Interface mutations in a minibinder against a plant ubiquitin-like domain

The binder covers a surface formed mostly by loops, where exposed aromatic side chains lie among polar and charged groups. The target is a ubiquitin-like domain-containing protein from Magnoliopsida, and the sequence shown may be just one domain of it.

Target sequence: MIEVVLNDRLGKKVRVKCNEDDTIGDLKKLVAAQTGTRADKIRIQKWYNIYKDHITLKDYEIHDGMGLELYYN

Starting binder, 74 residues: SPSEEDLSDEERRLVERDKRTLAALVLALARRGGMSARAIAREVMRRLPRRYRTPAFLRLFERYARMVLVNLRH

Folding the sequences together gives this model.
């Protein structure tokens, strides 16, 4: 169980508890549930790289407290 | 844990100013092949002004390099 911090364009923080074995797609579903948005409209990235849906948080080595960038398509 | 939250406000502003250059350098090194995320991060720090030579920046660059390497694999 880890907590990731997603920062949107407005400066709002979304803190999501998840598992390292979750995929980015799973994380998007958790974010969607917390924010009342659609998972398929969510893009998660760091700087100029977009995280891919089918890859796990563990494979990206995303760890507890890590900040990610949240965009809505 | 070490994250962007460990950077001072000044360090965050520096990264935001240089983000495009930093990202481009990491990608160029990753595309060469044969370098670990740690090795890429250290090379990035070697090419940058000494103010970037801190453990917090090493961790930040390594994490970004890891992401880039994973994405290149797919």
């Amino acid at each position: 169980m880890i907590e990731v911090v997603l920062n949107d364009r407005l400066g709002k923080k979304v803190r999501v508890k998840c598992n390292e074995d979750d995929t980015i797609g799973d994380l998007k579903k958790l974010v969607a549930a917390q924010t009342g948005t659609r998972a398929d409209k969510i893009r998660i990235q760091k700087w100029y790289n977009i995280y891919k849906d089918h890859i796990t948080l563990k494979d990206y080595e995303i760890h507890d407290g890590m900040g990610l960038e949240l965009y809505y398509n | 844990s070490p994250s962007e939250e460990d950077l001072s406000d000044e360090e965050r502003r520096l990264v935001e100013r240089d983000k495009r250059t930093l990202a481009a350098l990491v990608l160029a090194l990753a595309r060469r092949g044969g370098m670990s995320a740690r090795a890429i991060a250290r090379e990035v720090m070697r090419r940058l002004p000494r103010r970037y030579r801190t453990p917090a920046f090493l961790r930040l660059f390594e994490r970004y390099a890891r992401m880039v390497l994973v994405n290149l694999r797919h």

All structures and changes in binding are computed, not measured. Each variant is built on and compared with the current lead, initially the starting binder. Mutations always refer to the binder.

N71S shortens a helix 4 asparagine that hydrogen bonds to the target's Asn49, Tyr60 and Ile50 backbone, and through its own backbone to Lys52. The variant comes out behind in the prediction. Serine keeps these bonds except the one to Ile50, and no longer rests against Lys52 or Tyr60, suggesting that it is too short for the site.

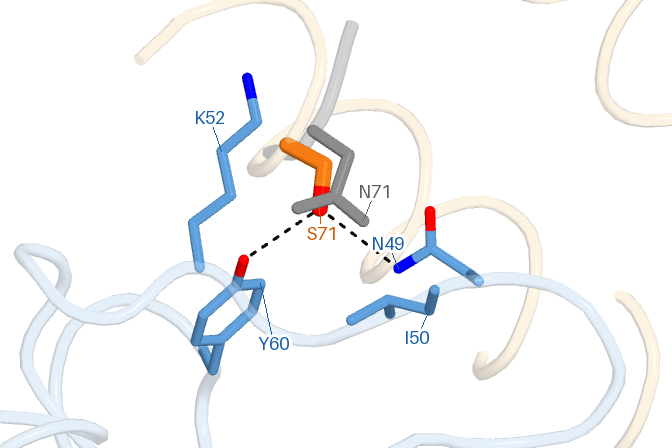
N71S, with the old side chain in gray, the new one in orange, and target Asn49, Ile50, Lys52 and Tyr60 in blue. Here and below, any dashes link polar atoms that lie close in one sampled model; the discussion ignores those that don't recur across predictions.

E4G removes a loop glutamate that forms a salt bridge with target Lys46, while V70I enlarges a helix 4 valine lying against target Ile55 and Tyr60. The pair is predicted to be tolerated, without gain, and is not kept. Glycine makes no lasting contact and isoleucine keeps valine's partners, so the salt bridge may contribute little.

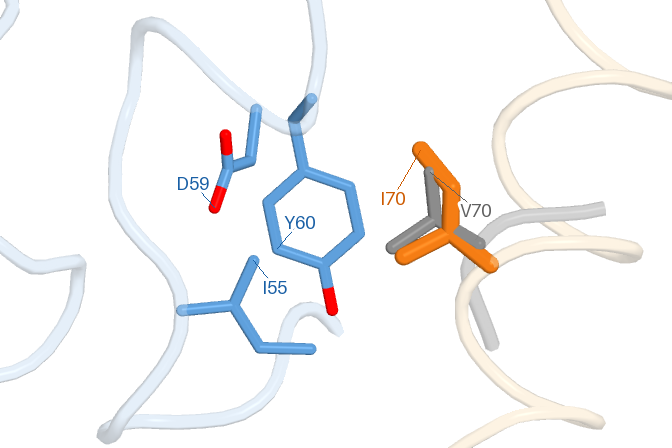
V70I beside target Ile55, Asp59 and Tyr60.

K19M changes a helix 2 lysine touching target Trp47 and Tyr48, and M67I changes a helix 4 methionine touching target Lys46, Asn49, Ile50, Tyr51 and Tyr60. Together they are predicted to be damaging. Binder Met19 keeps its partners, but Ile67 loses target Ile50 and Tyr60, and packing around Trp47 and Tyr48 thins elsewhere. The branched isoleucine may fit poorly, though either mutation could be responsible.

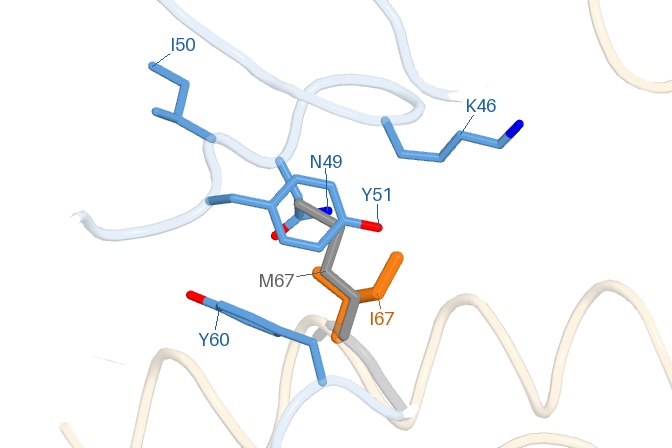
M67I among target Lys46, Asn49, Ile50, Tyr51 and Tyr60.

N71W puts tryptophan in place of the asparagine bonded to target Asn49, Ile50 and Tyr60. It comes out far behind in the prediction. The binder cannot be placed reliably, perhaps because the bulky ring cannot reproduce the amide's hydrogen bonds.

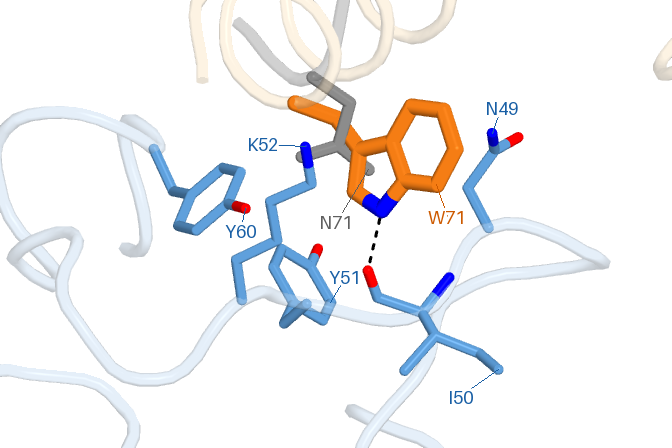
N71W with target Asn49, Ile50, Tyr51, Lys52 and Tyr60.

V15I enlarges a loop valine resting on target Trp47. The prediction puts it level with the current lead, which stays. Isoleucine touches the same ring and finds no new partner.

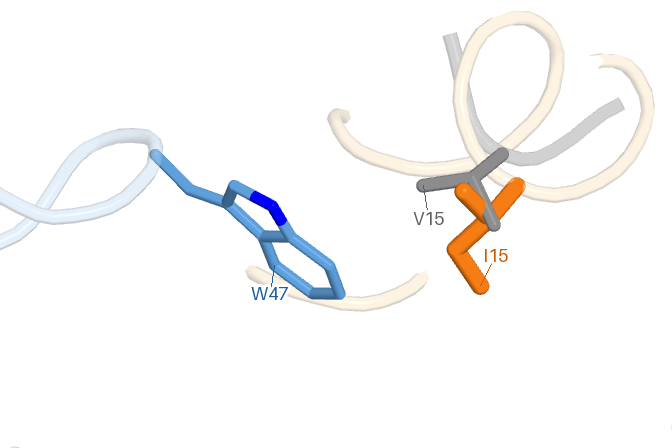
V15I beside target Trp47.

S3D replaces a loop serine that grazes target His63, and L22Y replaces a helix 2 leucine against target Trp47. The combination is predicted to be tolerated but no better, and is set aside. Binder Asp3 forms a salt bridge with target Lys46, while Tyr22 stays on Trp47. Competition from water may leave the new charge pair worth little.

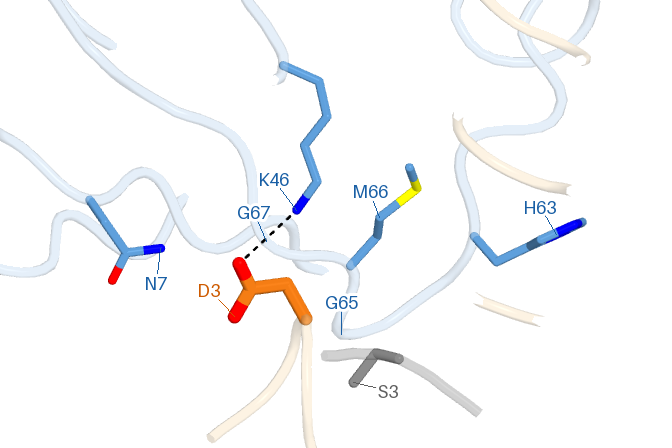
S3D near target Lys46, His63, Gly65 and Met66.

E4R reverses the charge of the loop residue paired with target Lys46. It comes out neither ahead nor behind in the prediction and is not retained. Arginine lies against target Gly65 instead, again suggesting that the original salt bridge is dispensable.

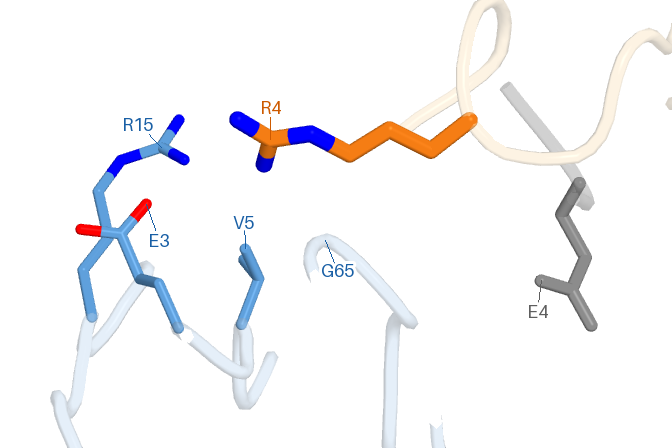
E4R near target Glu3, Val5, Arg15 and Gly65, with the old binder overlaid on the new pose.

S3D, at the serine near target His63, is next paired with M67N, at the methionine lying across target Lys46, Asn49, Ile50, Tyr51 and Tyr60. This variant comes out ahead in the prediction and becomes the current lead. Binder Asp3 only brushes His63, whereas Asn67 hydrogen bonds to Tyr51 and the Tyr60 backbone, and through its own backbone to Asn49. A small amide plausibly satisfies polar groups that methionine merely covered, although M67N is not tested alone.

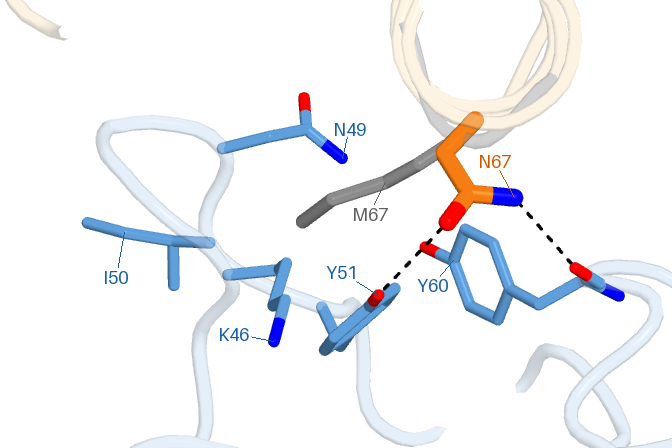
M67N among target Lys46, Asn49, Ile50, Tyr51 and Tyr60.

R20W alters a helix 2 arginine on target Tyr48, and Y64E alters a helix 4 tyrosine on target Trp47 and Asn49. The pair is predicted to be severely damaging, and no dependable model of the complex emerges. Trading an aromatic ring for a charge beside Trp47 could be costly, as could the added bulk at position 20.

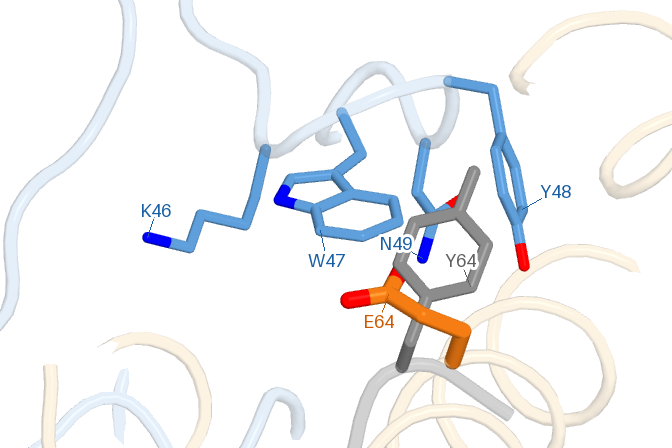
Y64E with target Lys46, Trp47, Tyr48 and Asn49.

V15S makes the loop valine on target Trp47 small and polar. It is predicted to be advantageous and is carried forward. Serine has no persistent target contact, but binder Glu11 and Leu14 now meet Trp47, and Glu11 forms a salt bridge with target Lys46. Unlike valine or isoleucine, serine may let the loop rearrange and bring these neighbors in.

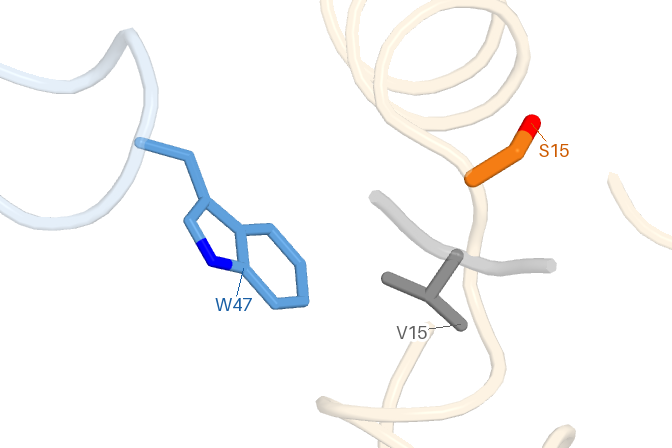
V15S near target Trp47.

N67L replaces the asparagine bonded to target Tyr51 and the Tyr60 backbone, while H74Q replaces the terminal histidine contacting target Lys52 and Ile55. In the prediction, the variant falls far behind. Leucine packs into the site without hydrogen bonds, and glutamine gains a bond to target His54. The result fits a preference for an amide at position 67, though H74Q may contribute.

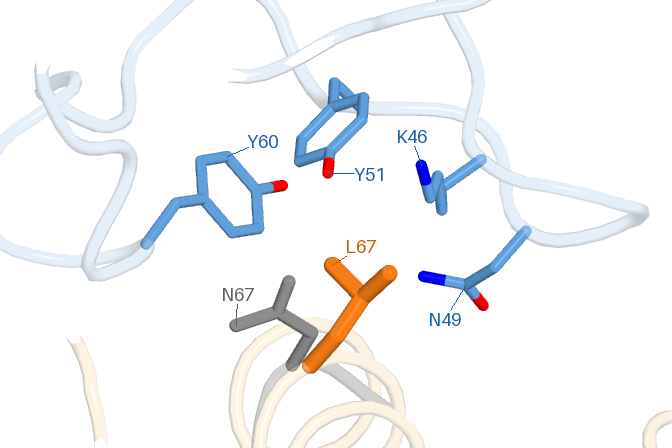
N67L among target Lys46, Asn49, Tyr51 and Tyr60.

R63N shortens a helix 4 arginine that here only skims target His63 and Met66, and N71W again replaces the asparagine bonded to target Asn49, Ile50 and Tyr60. These mutations are predicted to be highly damaging together. Binder Asn63 hardly reaches target Glu61. Tryptophan keeps the Ile50 bond but loses those to Asn49 and Tyr60, and its earlier result alone makes it the likelier cause.

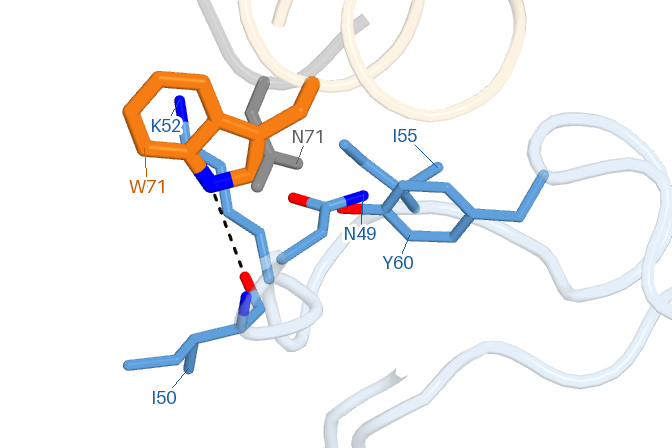
N71W with target Asn49, Ile50, Lys52, Ile55 and Tyr60.

L60M exchanges a helix 4 leucine on target Trp47 for methionine. The variant comes out ahead in the prediction and takes over as the current lead. Methionine stays on the ring, while binder Asp3 gains contact with target Lys13, and binder Asp6 with target Val5. The flexible side chain may fit Trp47 better, but the contacts do not establish this.

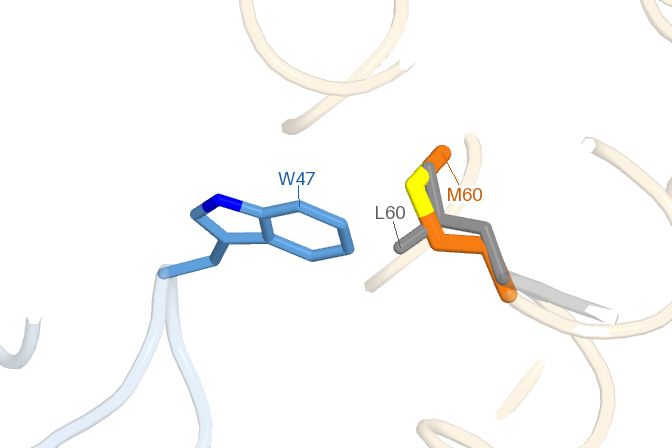
L60M beside target Trp47.

N71D swaps the amide bonded to target Asn49, Ile50 and Tyr60 for a similarly sized carboxylate. The prediction leaves it far behind. Aspartate holds on to target Tyr60 and Lys52 but loses the Asn49 and Ile50 bonds, probably because its side chain cannot donate a hydrogen bond.

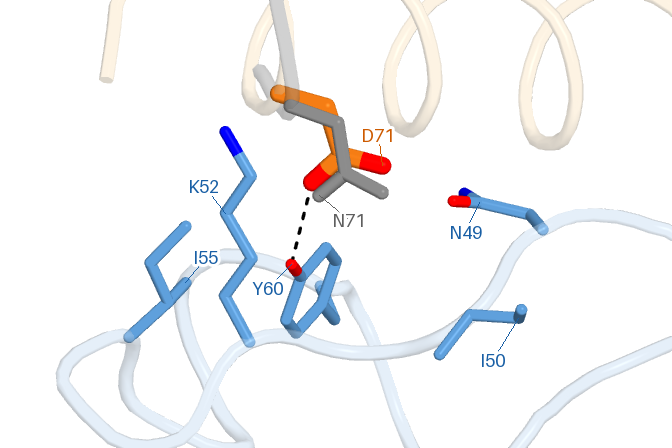
N71D with target Asn49, Ile50, Lys52, Ile55 and Tyr60.

K19Q changes the lysine on target Trp47. It comes with R63Q, at an arginine that now bonds to the backbone of target Tyr60 and Glu61 and touches Met66. The pair is predicted to be strongly damaging. The binder shifts, its Gln19 moving to target Tyr48 and its Gln63 to Trp47, and its N-terminal loop loses contacts. Either long, positive side chain may have helped to position it.

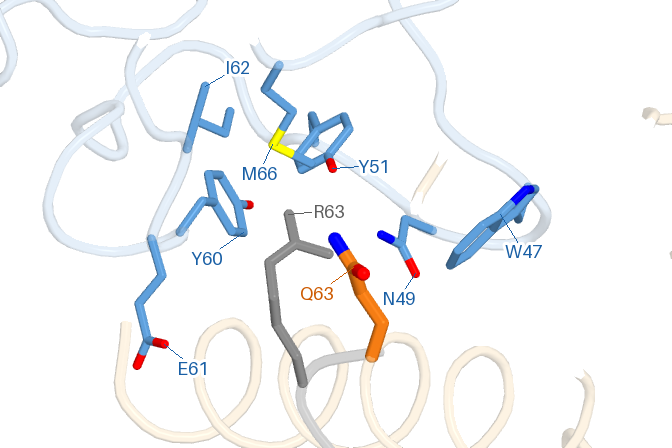
R63Q with target Trp47, Tyr60, Glu61 and Met66.

D6L replaces a loop aspartate that forms a salt bridge with target Lys13, hydrogen bonds to Asn7 and contacts Val5 and Gly67. It comes out behind in the prediction. Leucine touches Val5, Asn7 and Lys13 without polar bonds, and binder Asp3 lets go of Lys13. This patch of strands appears to suit an acid better than a hydrocarbon.

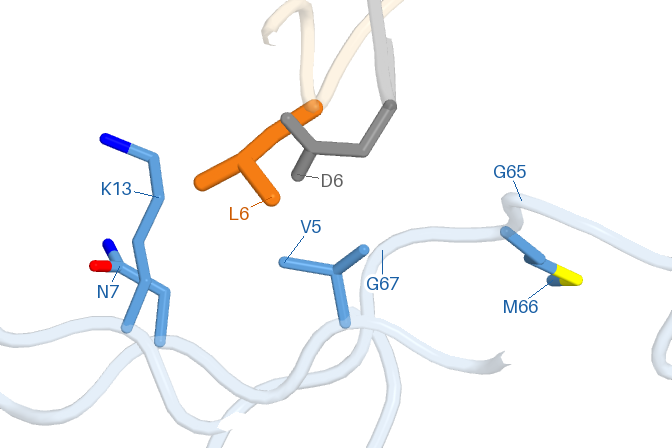
D6L near target Val5, Asn7, Lys13 and Gly67.

N71M introduces a flexible, nonpolar side chain where asparagine bonds to target Asn49, Ile50 and Tyr60. It is predicted to be very damaging, and the binder's placement becomes uncertain. As with the other substitutions here, failure to reproduce the amide's bonding is the likely reason.

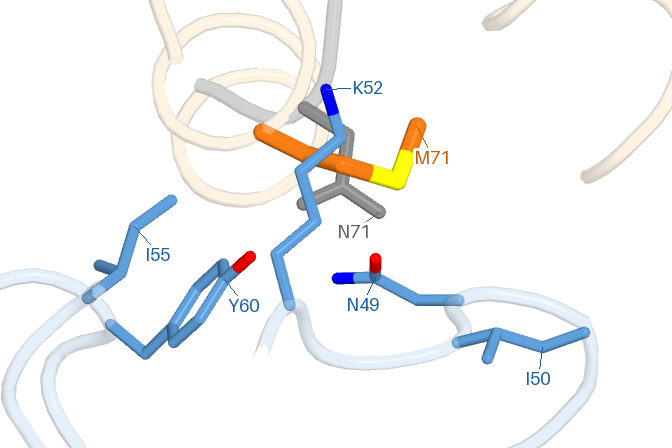
N71M with target Asn49, Ile50, Lys52, Ile55 and Tyr60.

R63I and R66V replace helix 4 arginines, the first bonded to the backbone of target Tyr60 and Glu61, the second salt-bridged to Glu61. The pair is predicted to be tolerated, leaving the current lead in place. Isoleucine rests on target Met66, and valine on Tyr60 and Glu61. This packing, with new hydrogen bonds elsewhere, may offset the lost polar contacts.

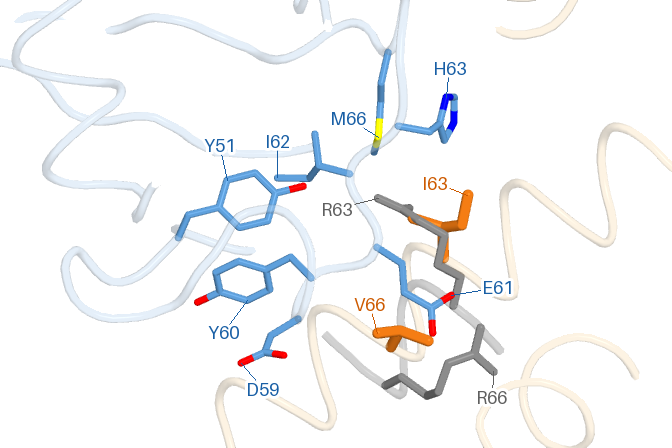
R63I and R66V near target Tyr60, Glu61 and Met66.

The best design overall carries S3D, V15S, L60M and M67N. It comes out far ahead of the starting binder in the prediction, and its interface is modelled with confidence.

Final binder: SPDEEDLSDEERRLSERDKRTLAALVLALARRGGMSARAIAREVMRRLPRRYRTPAFLRMFERYARNVLVNLRH

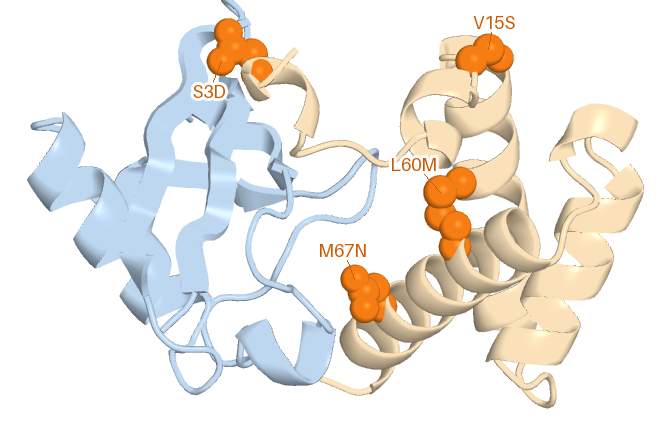
The final complex, with the target in pale blue, the binder in pale orange and the mutated side chains as orange spheres.

The predictions favor a binder whose helix 4 offers precise hydrogen bonds to the target's Asn49 to Lys52 loop and Tyr60. Binder position 71 calls for asparagine, and shorter, bulkier, acidic or nonpolar replacements are best avoided. Position 67 also appears to prefer asparagine to a hydrophobic residue, though that evidence comes from paired mutations.

Around target Trp47 and Tyr48, the favored design supplies packing from Leu14, Lys19, Arg20, Leu22, Ala23, Met60 and Tyr64, with methionine preferred to leucine at 60 and serine to a branched hydrophobic residue at 15. Binder position 6 favors aspartate over leucine, facing target Asn7 and Lys13. The salt bridges from binder positions 4 and 66 seem replaceable, and position 63 accepts isoleucine alongside Val66. The predictions advise against combining R20W with Y64E, or K19Q with R63Q, both of which alter residues that cover the target's aromatic loop.